Researcher: The target is a TlpA family protein disulfide reductase from an unclassified Bacterioplanoides: MMESSMLSRLFVLCILFSSFTINALEINDDVPPEVASVLELDENKITIIDFFASWCVSCRVELPEVSALTPQLDSAQVDVIGINVDEEVQEGLEYIQSFDATGGLNFRVVMDTEQSLIEAFGPLGMPALYYLHQGKVKAMHLGAVANISAVIRDDLNKLGYR

The starting design is an 82-residue minibinder: MSEKIKISKEELRKRYGKKPKNKRKWAFMIIDYIYIENGDELPGKKVTRTESGPDSVIIYYADGSKFILEFEDDYIYVEFEE

The two are predicted to dock like this:
């Protein structure tokens, strides 16, 4: 009688440990609730995530274009969040601060010092751009893209912006 | 027409001044490196999915092309398939 109950408890624990795997987010995957909470995602908006690091040469070219675009987007429909993934937090902060001379970055920046956000998304390229809507990954870009402002506008139109 | 490129891990480490800790961080460095080498020749490709194996990464693009990384001890092989 009690032997079967003990065995059942041990089995559940083993399953829980075995089930804990981190997978890269793909198109149409659910955004993990903890990630949504940390980023303060609004399900009713399209959220653009832009992963970047201070050592990424192509990020330096892309970030000013995303920054300049951000105030031109309707903030009732779109949020933009930059996520800095520098392992040395001071390098990330100095990099972000280096934009102050030209007006700063016009989007919210989250410091992912513990690497938990980038591990949850699991991108296989940098810079990495994600479109989140209604709790799901809708689109993604990996690596630098020419004319990112036009690309983002086209992607937003396909997602129903405006 | 695919093009296969062999990249030295030591050359990447010298160029970036860092040693990536895992396959994902190697892929980050390689994607940025290829941007540097090609400039604006990698226009606006939208990703449809990615695959990651023990020694490989494949990025599938919406136009049907692929970006393939194969990791060896000292080298990484990069291939673009149109």

Where does it sit?

Modeller: Its second helix lies across target W55 to S58 and the G122 to M126 loop, while a binder loop meets the target's M140 to L142 strand. All structures and outcomes here are computed by a model, plausible but never measured. Each round edits the template, meaning the best design so far.

Researcher: Is the predicted effect of D to E at position 32 on affinity positive, negative or null?

Modeller: Negative. Binder D32, in the second helix, hydrogen-bonds to the backbone of target V57 and S58 and to the S58 side chain. Glutamate leaves no reliable pose, so its extra carbon may misplace the carboxylate.

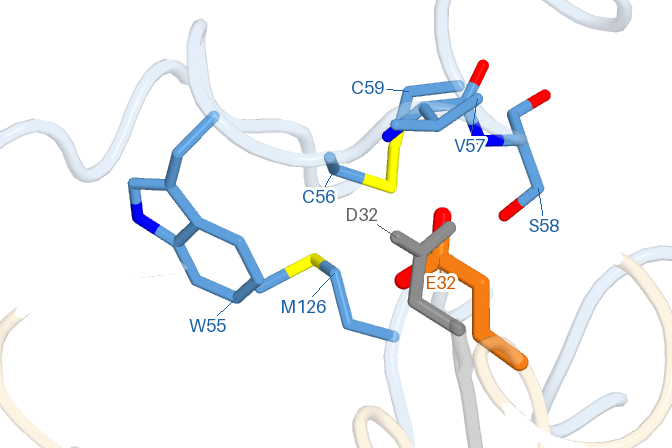
D to E at position 32, overlaid on the earlier pose near target C56 to S58, with old side chain gray, new orange and target blue. Dashes in these pictures mark polar contacts in a single prediction; the text follows the consensus of the predictions, so the two can differ.

Researcher: With F to M at position 28 and R to K at position 49, does the binder hold on more tightly?

Modeller: Seemingly yes, by a wide predicted margin, and this becomes the template. Helix residue M28 keeps target W55, I118, G125 and M126 but releases P123 and L124. Binder A27 now reaches L124, and Y61 bonds to the target L142 backbone. Position 49, on a strand, only grazes target E26 either way. Flexible methionine may seat the helix better, though neither edit is isolated.

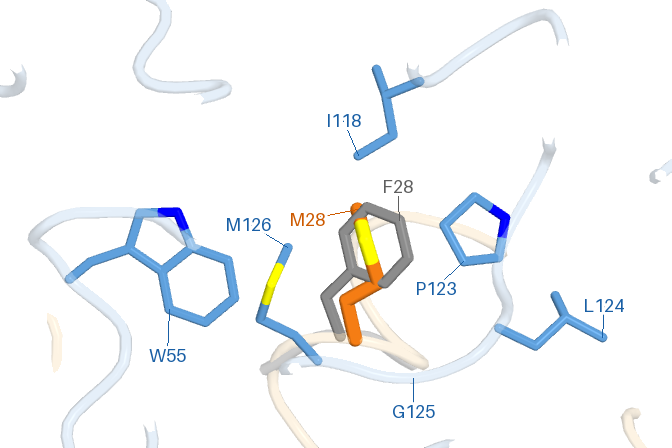
F to M at position 28, old binder overlaid on the new pose, near target W55, I118 and M126.

Researcher: What would you expect A to P at position 27 and Y to F at position 35 to do to binding?

Modeller: Probably weaken it greatly. Binder P27 still touches target L124, and F35 adds V61 to its S58 and A144 contacts, but backbone bonds to target H141 and L142 disappear. Proline may distort the helix, although the lost tyrosine hydroxyl could also matter.

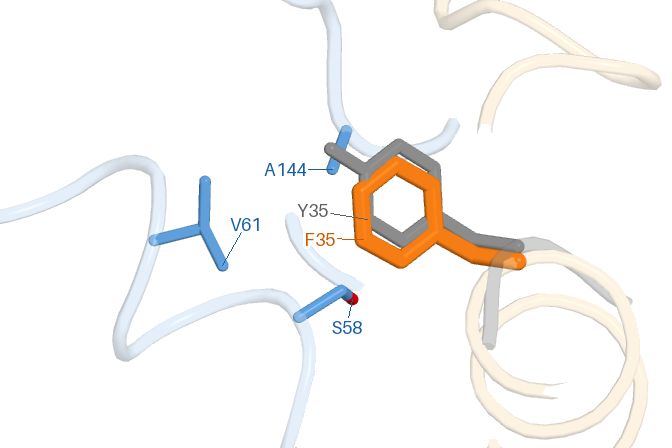
Y to F at position 35, near target S58, V61 and A144.

Researcher: How does binding shift, if at all, with I to T at position 31?

Modeller: It shifts upward in the prediction, giving a new template. Threonine keeps this helix position's contact with target G125 and adds a hydrogen bond to the M126 backbone, which isoleucine's side chain cannot make. Binder L42 and P43 also gain contacts around target G143 to A146, while bonds to H141 and L142 lapse. A small hydroxyl appears to suit this exposed backbone.

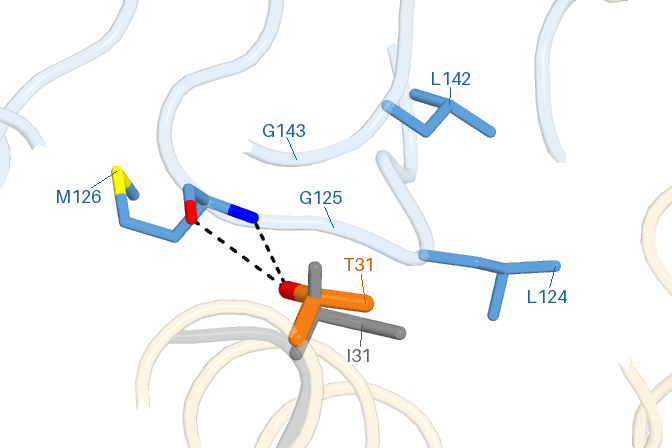
I to T at position 31, near target G125 and M126.

Researcher: Are P to S at position 43 and K to L at position 46 positive, negative or null together?

Modeller: Null, as modelled, so the template stays. In the binder loop, S43 gives up proline's contact with target G143. L46 keeps target H141 and removes a positive charge near K158. These changes may cancel, or both may be minor.

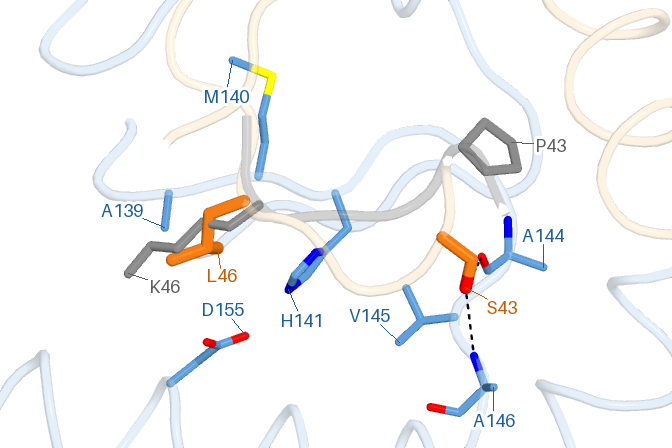
P to S at position 43 and K to L at position 46, near target H141 and A144.

Researcher: Do R to M at position 15 and M to L at position 29 tighten the hold?

Modeller: Seemingly not; the predicted grip stays similar. Position 15, in the first helix, has no lasting target contact either way. L29 rests against target W55, which methionine only brushes, without evident benefit.

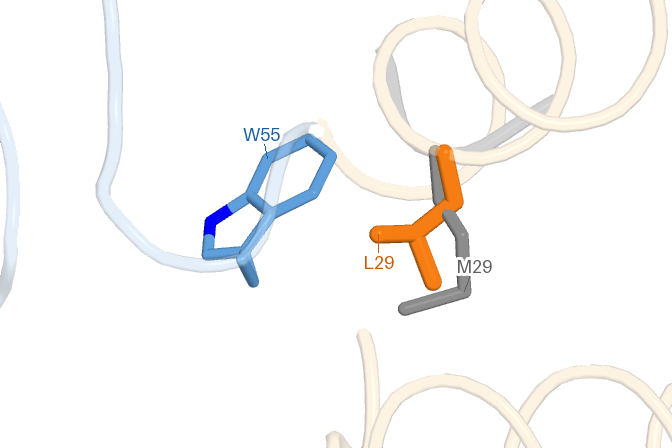
M to L at position 29, beside target W55.

Researcher: What do you expect from L to K at position 42 and K to R at position 46?

Modeller: Probably nothing. Binder K42 abandons leucine's contacts with target A144 to A146. R46 gains a salt bridge to target D155 but remains near the like-charged K158. The gain may offset the loss.

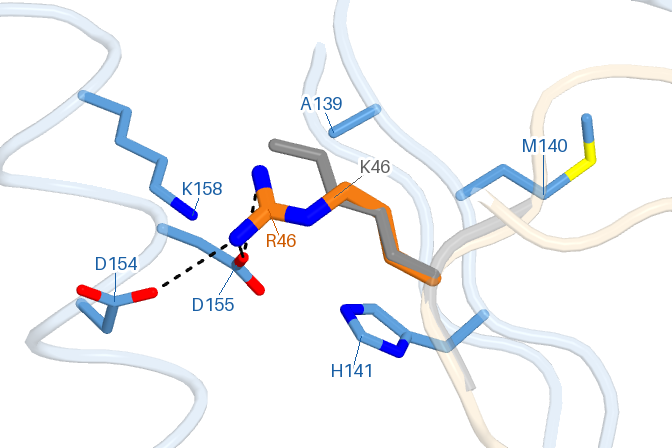
K to R at position 46, near target H141, D155 and K158.

Researcher: How does binding shift with K to L at position 46 alone?

Modeller: It doesn't shift appreciably in the model. Leucine touches target H141 as lysine does, so the charge beside target K158 appears to cost little.

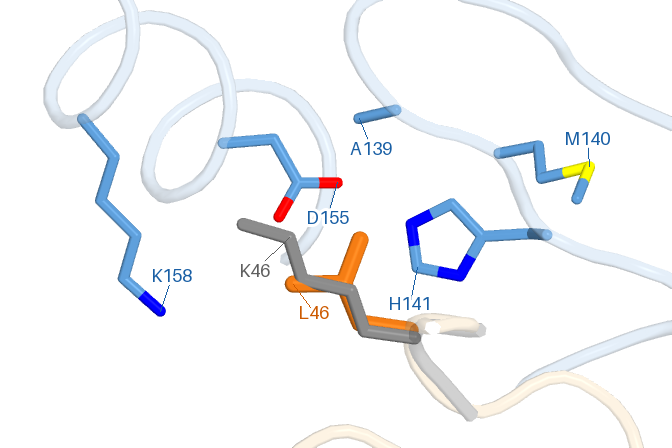
K to L at position 46, near target H141 and K158.

Researcher: Is D to I at position 32 positive, negative or null?

Modeller: Strongly negative, by prediction, with no dependable pose. Isoleucine resembles aspartate in size, but its side chain cannot accept hydrogen bonds from target V57 and S58, which probably removes an anchor.

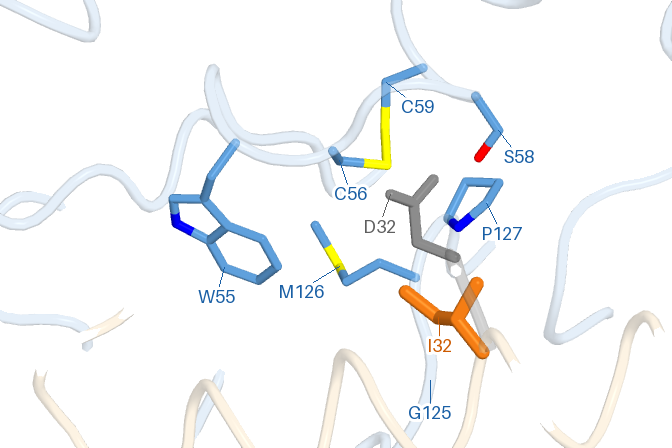
D to I at position 32, near target C56 and S58.

Researcher: Does Y to K at position 35 give a firmer hold?

Modeller: Seemingly not; the modelled grip is similar. Lysine keeps target A144 and loses S58, and the neighbouring binder loop sheds some packing. The aromatic ring looks dispensable here.

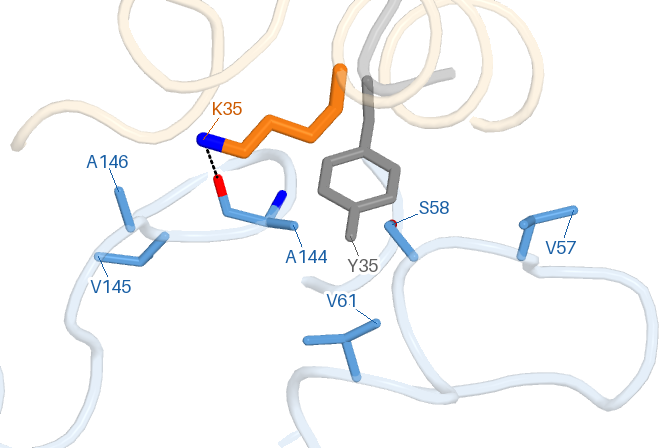
Y to K at position 35, near target S58 and A144.

Researcher: What should K to L at position 46 and A to E at position 62 do to binding?

Modeller: Probably nothing. Binder L46 spreads over target A139, H141 and D155. Loop residue 62, previously out of contact, forms a salt bridge with target K158, while binder K18 loses its bridge to E91. Such surface pairs may be worth little in water.

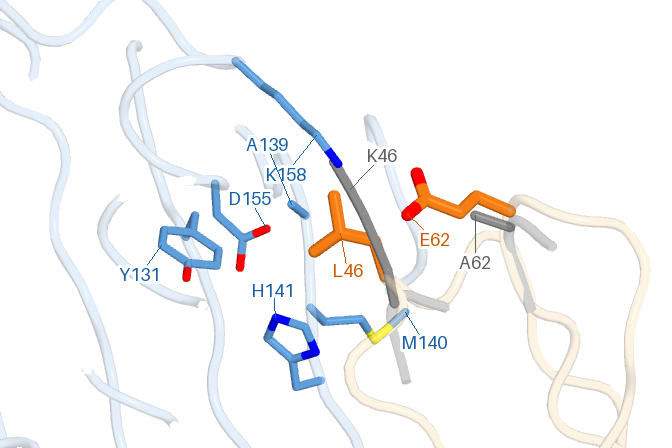
K to L at position 46 and A to E at position 62, near target H141 and K158.

Researcher: Which way does binding shift with M to S at position 28 and I to L at position 59?

Modeller: Downward, the model predicts. Binder S28 gains target W55 and a bond to the G125 backbone but loses I118 and P123. Strand residue L59 keeps target L142 and adds L124. Serine may be too small for this hydrophobic patch, though the paired edit leaves that uncertain.

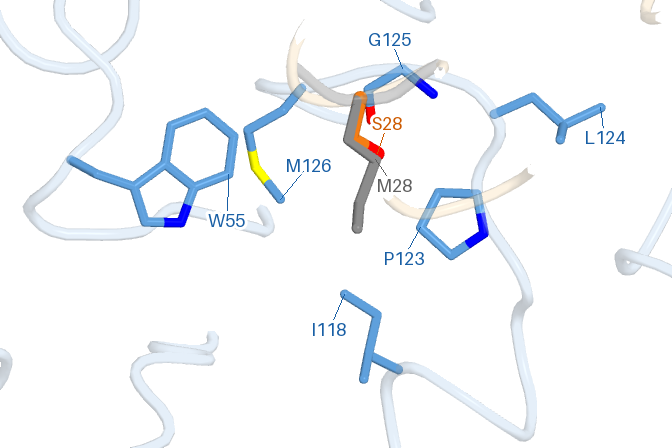
M to S at position 28, near target I118, P123 and G125.

Researcher: Is K to F at position 46 positive, negative or null?

Modeller: The predicted effect is negative. The ring adds target A139 and D155 to H141, but binder L42 loses target V145 and A146. Bulk may displace the loop, yet similar losses are tolerated in other rounds, so the contacts don't settle it.

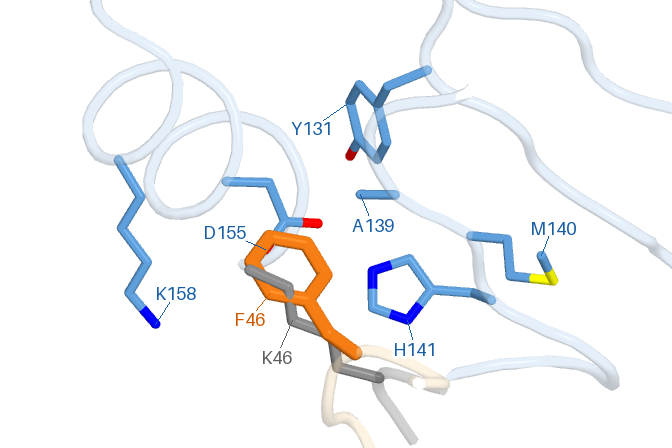
K to F at position 46, near target A139, H141 and D155.

Researcher: Do S to D at position 8 and M to L at position 28 strengthen the hold?

Modeller: Seemingly not; the computed grip is much the same. Position 8, on the first strand, stays clear of the target. L28 trades target I118 for W55 and L124, suggesting that another medium-sized hydrophobic side chain can serve.

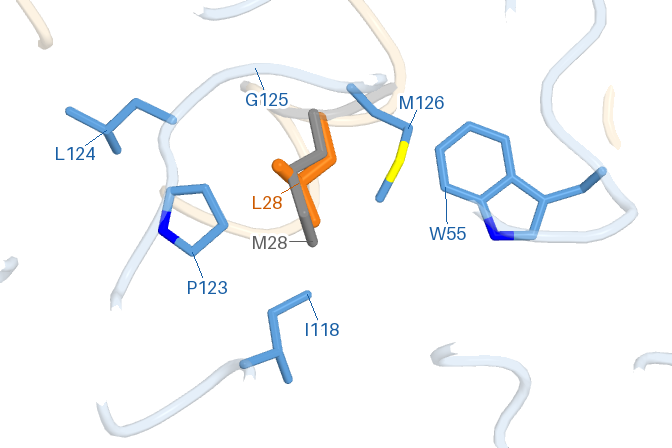
M to L at position 28, near target W55, I118 and L124.

Researcher: What would you expect of K to E at position 18 and V to I at position 47?

Modeller: Probably no change. Loop residue 18 loses target W55 and the E91 salt bridge, while binder M28 and M29 pick up W55. I47 adds target H141 to M140 and L142 but lacks valine's backbone bond to M140. Repacking may compensate.

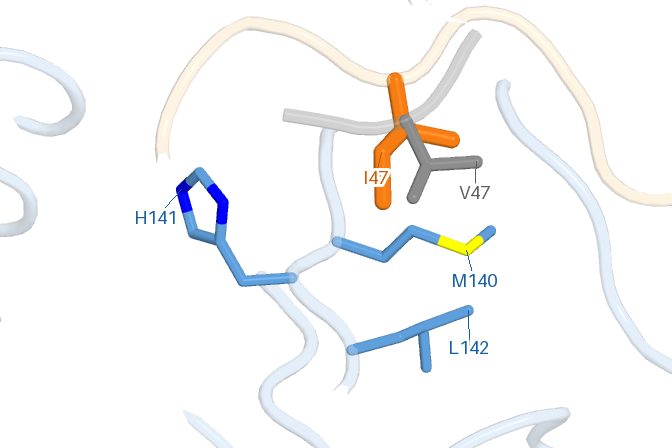
V to I at position 47, against target M140 to L142.

Researcher: How does binding shift with D to I at position 32 and L to F at position 42?

Modeller: Sharply downward in the prediction, with no trustworthy pose. Binder I32 again cannot bond to target V57 and S58. That edit is similarly damaging alone, so this says little about F42.

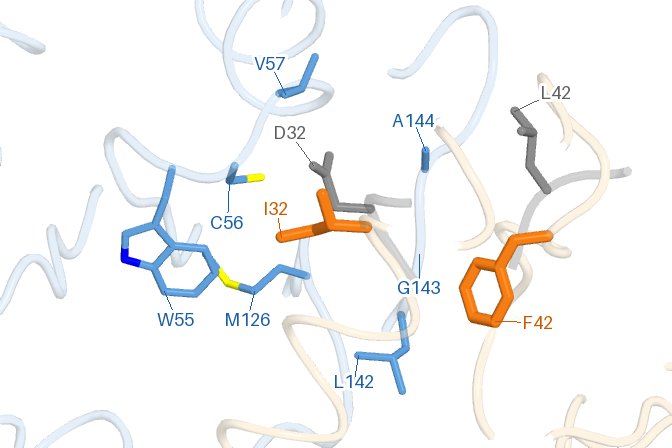
D to I at position 32 and L to F at position 42, near target V57 and A144.

Researcher: Are M to G at position 29 and I to E at position 36 positive, negative or null?

Modeller: Strongly negative, as computed. Binder position 29 still skims target W55, and position 36 still meets V57, but binder R24 loses its bridge to E119. Glycine may loosen the helix, and glutamate puts charge against a hydrophobic valine. Either could be responsible.

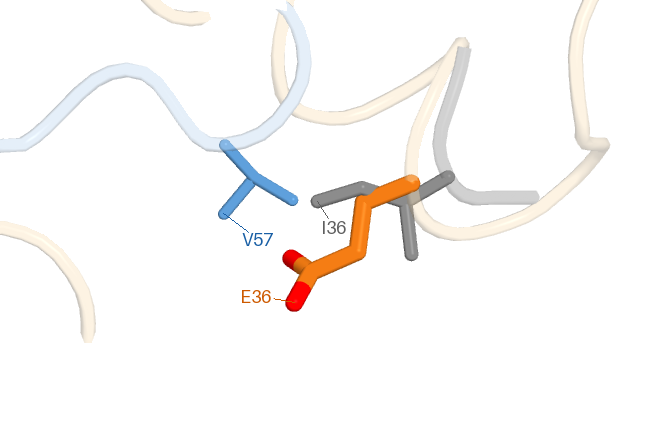
I to E at position 36, beside target V57.

Researcher: Which design comes out best?

Modeller: The template from round four, carrying M28, T31 and K49, is predicted to bind far better than the start, with a confidently modelled interface: MSEKIKISKEELRKRYGKKPKNKRKWAMMITDYIYIENGDELPGKKVTKTESGPDSVIIYYADGSKFILEFEDDYIYVEFEE

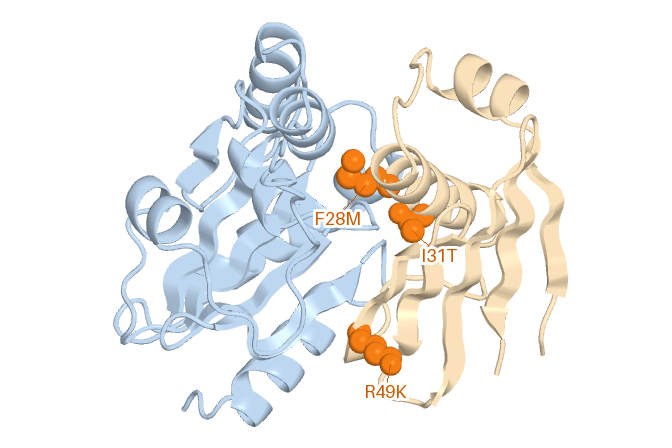
The final complex, target pale blue and binder pale orange, with changed side chains as orange spheres.

Researcher: What does this target want from a binder?

Modeller: The predictions favor a helix that satisfies the target's exposed backbone: aspartate at binder position 32 for target V57 and S58, and threonine at 31 for M126. At 28 they favor methionine or leucine against the target's P123 to M126 loop. Binder V47 and I59 supply hydrophobic packing on target L142, while positions 35 and 46 tolerate more variety, and added salt bridges bring no evident gain.

They disfavor glutamate or isoleucine at 32 and phenylalanine at 46. With less certainty, since these edits come in pairs, they also disfavor proline or glycine within the helix, serine at 28, and a negative charge at 36.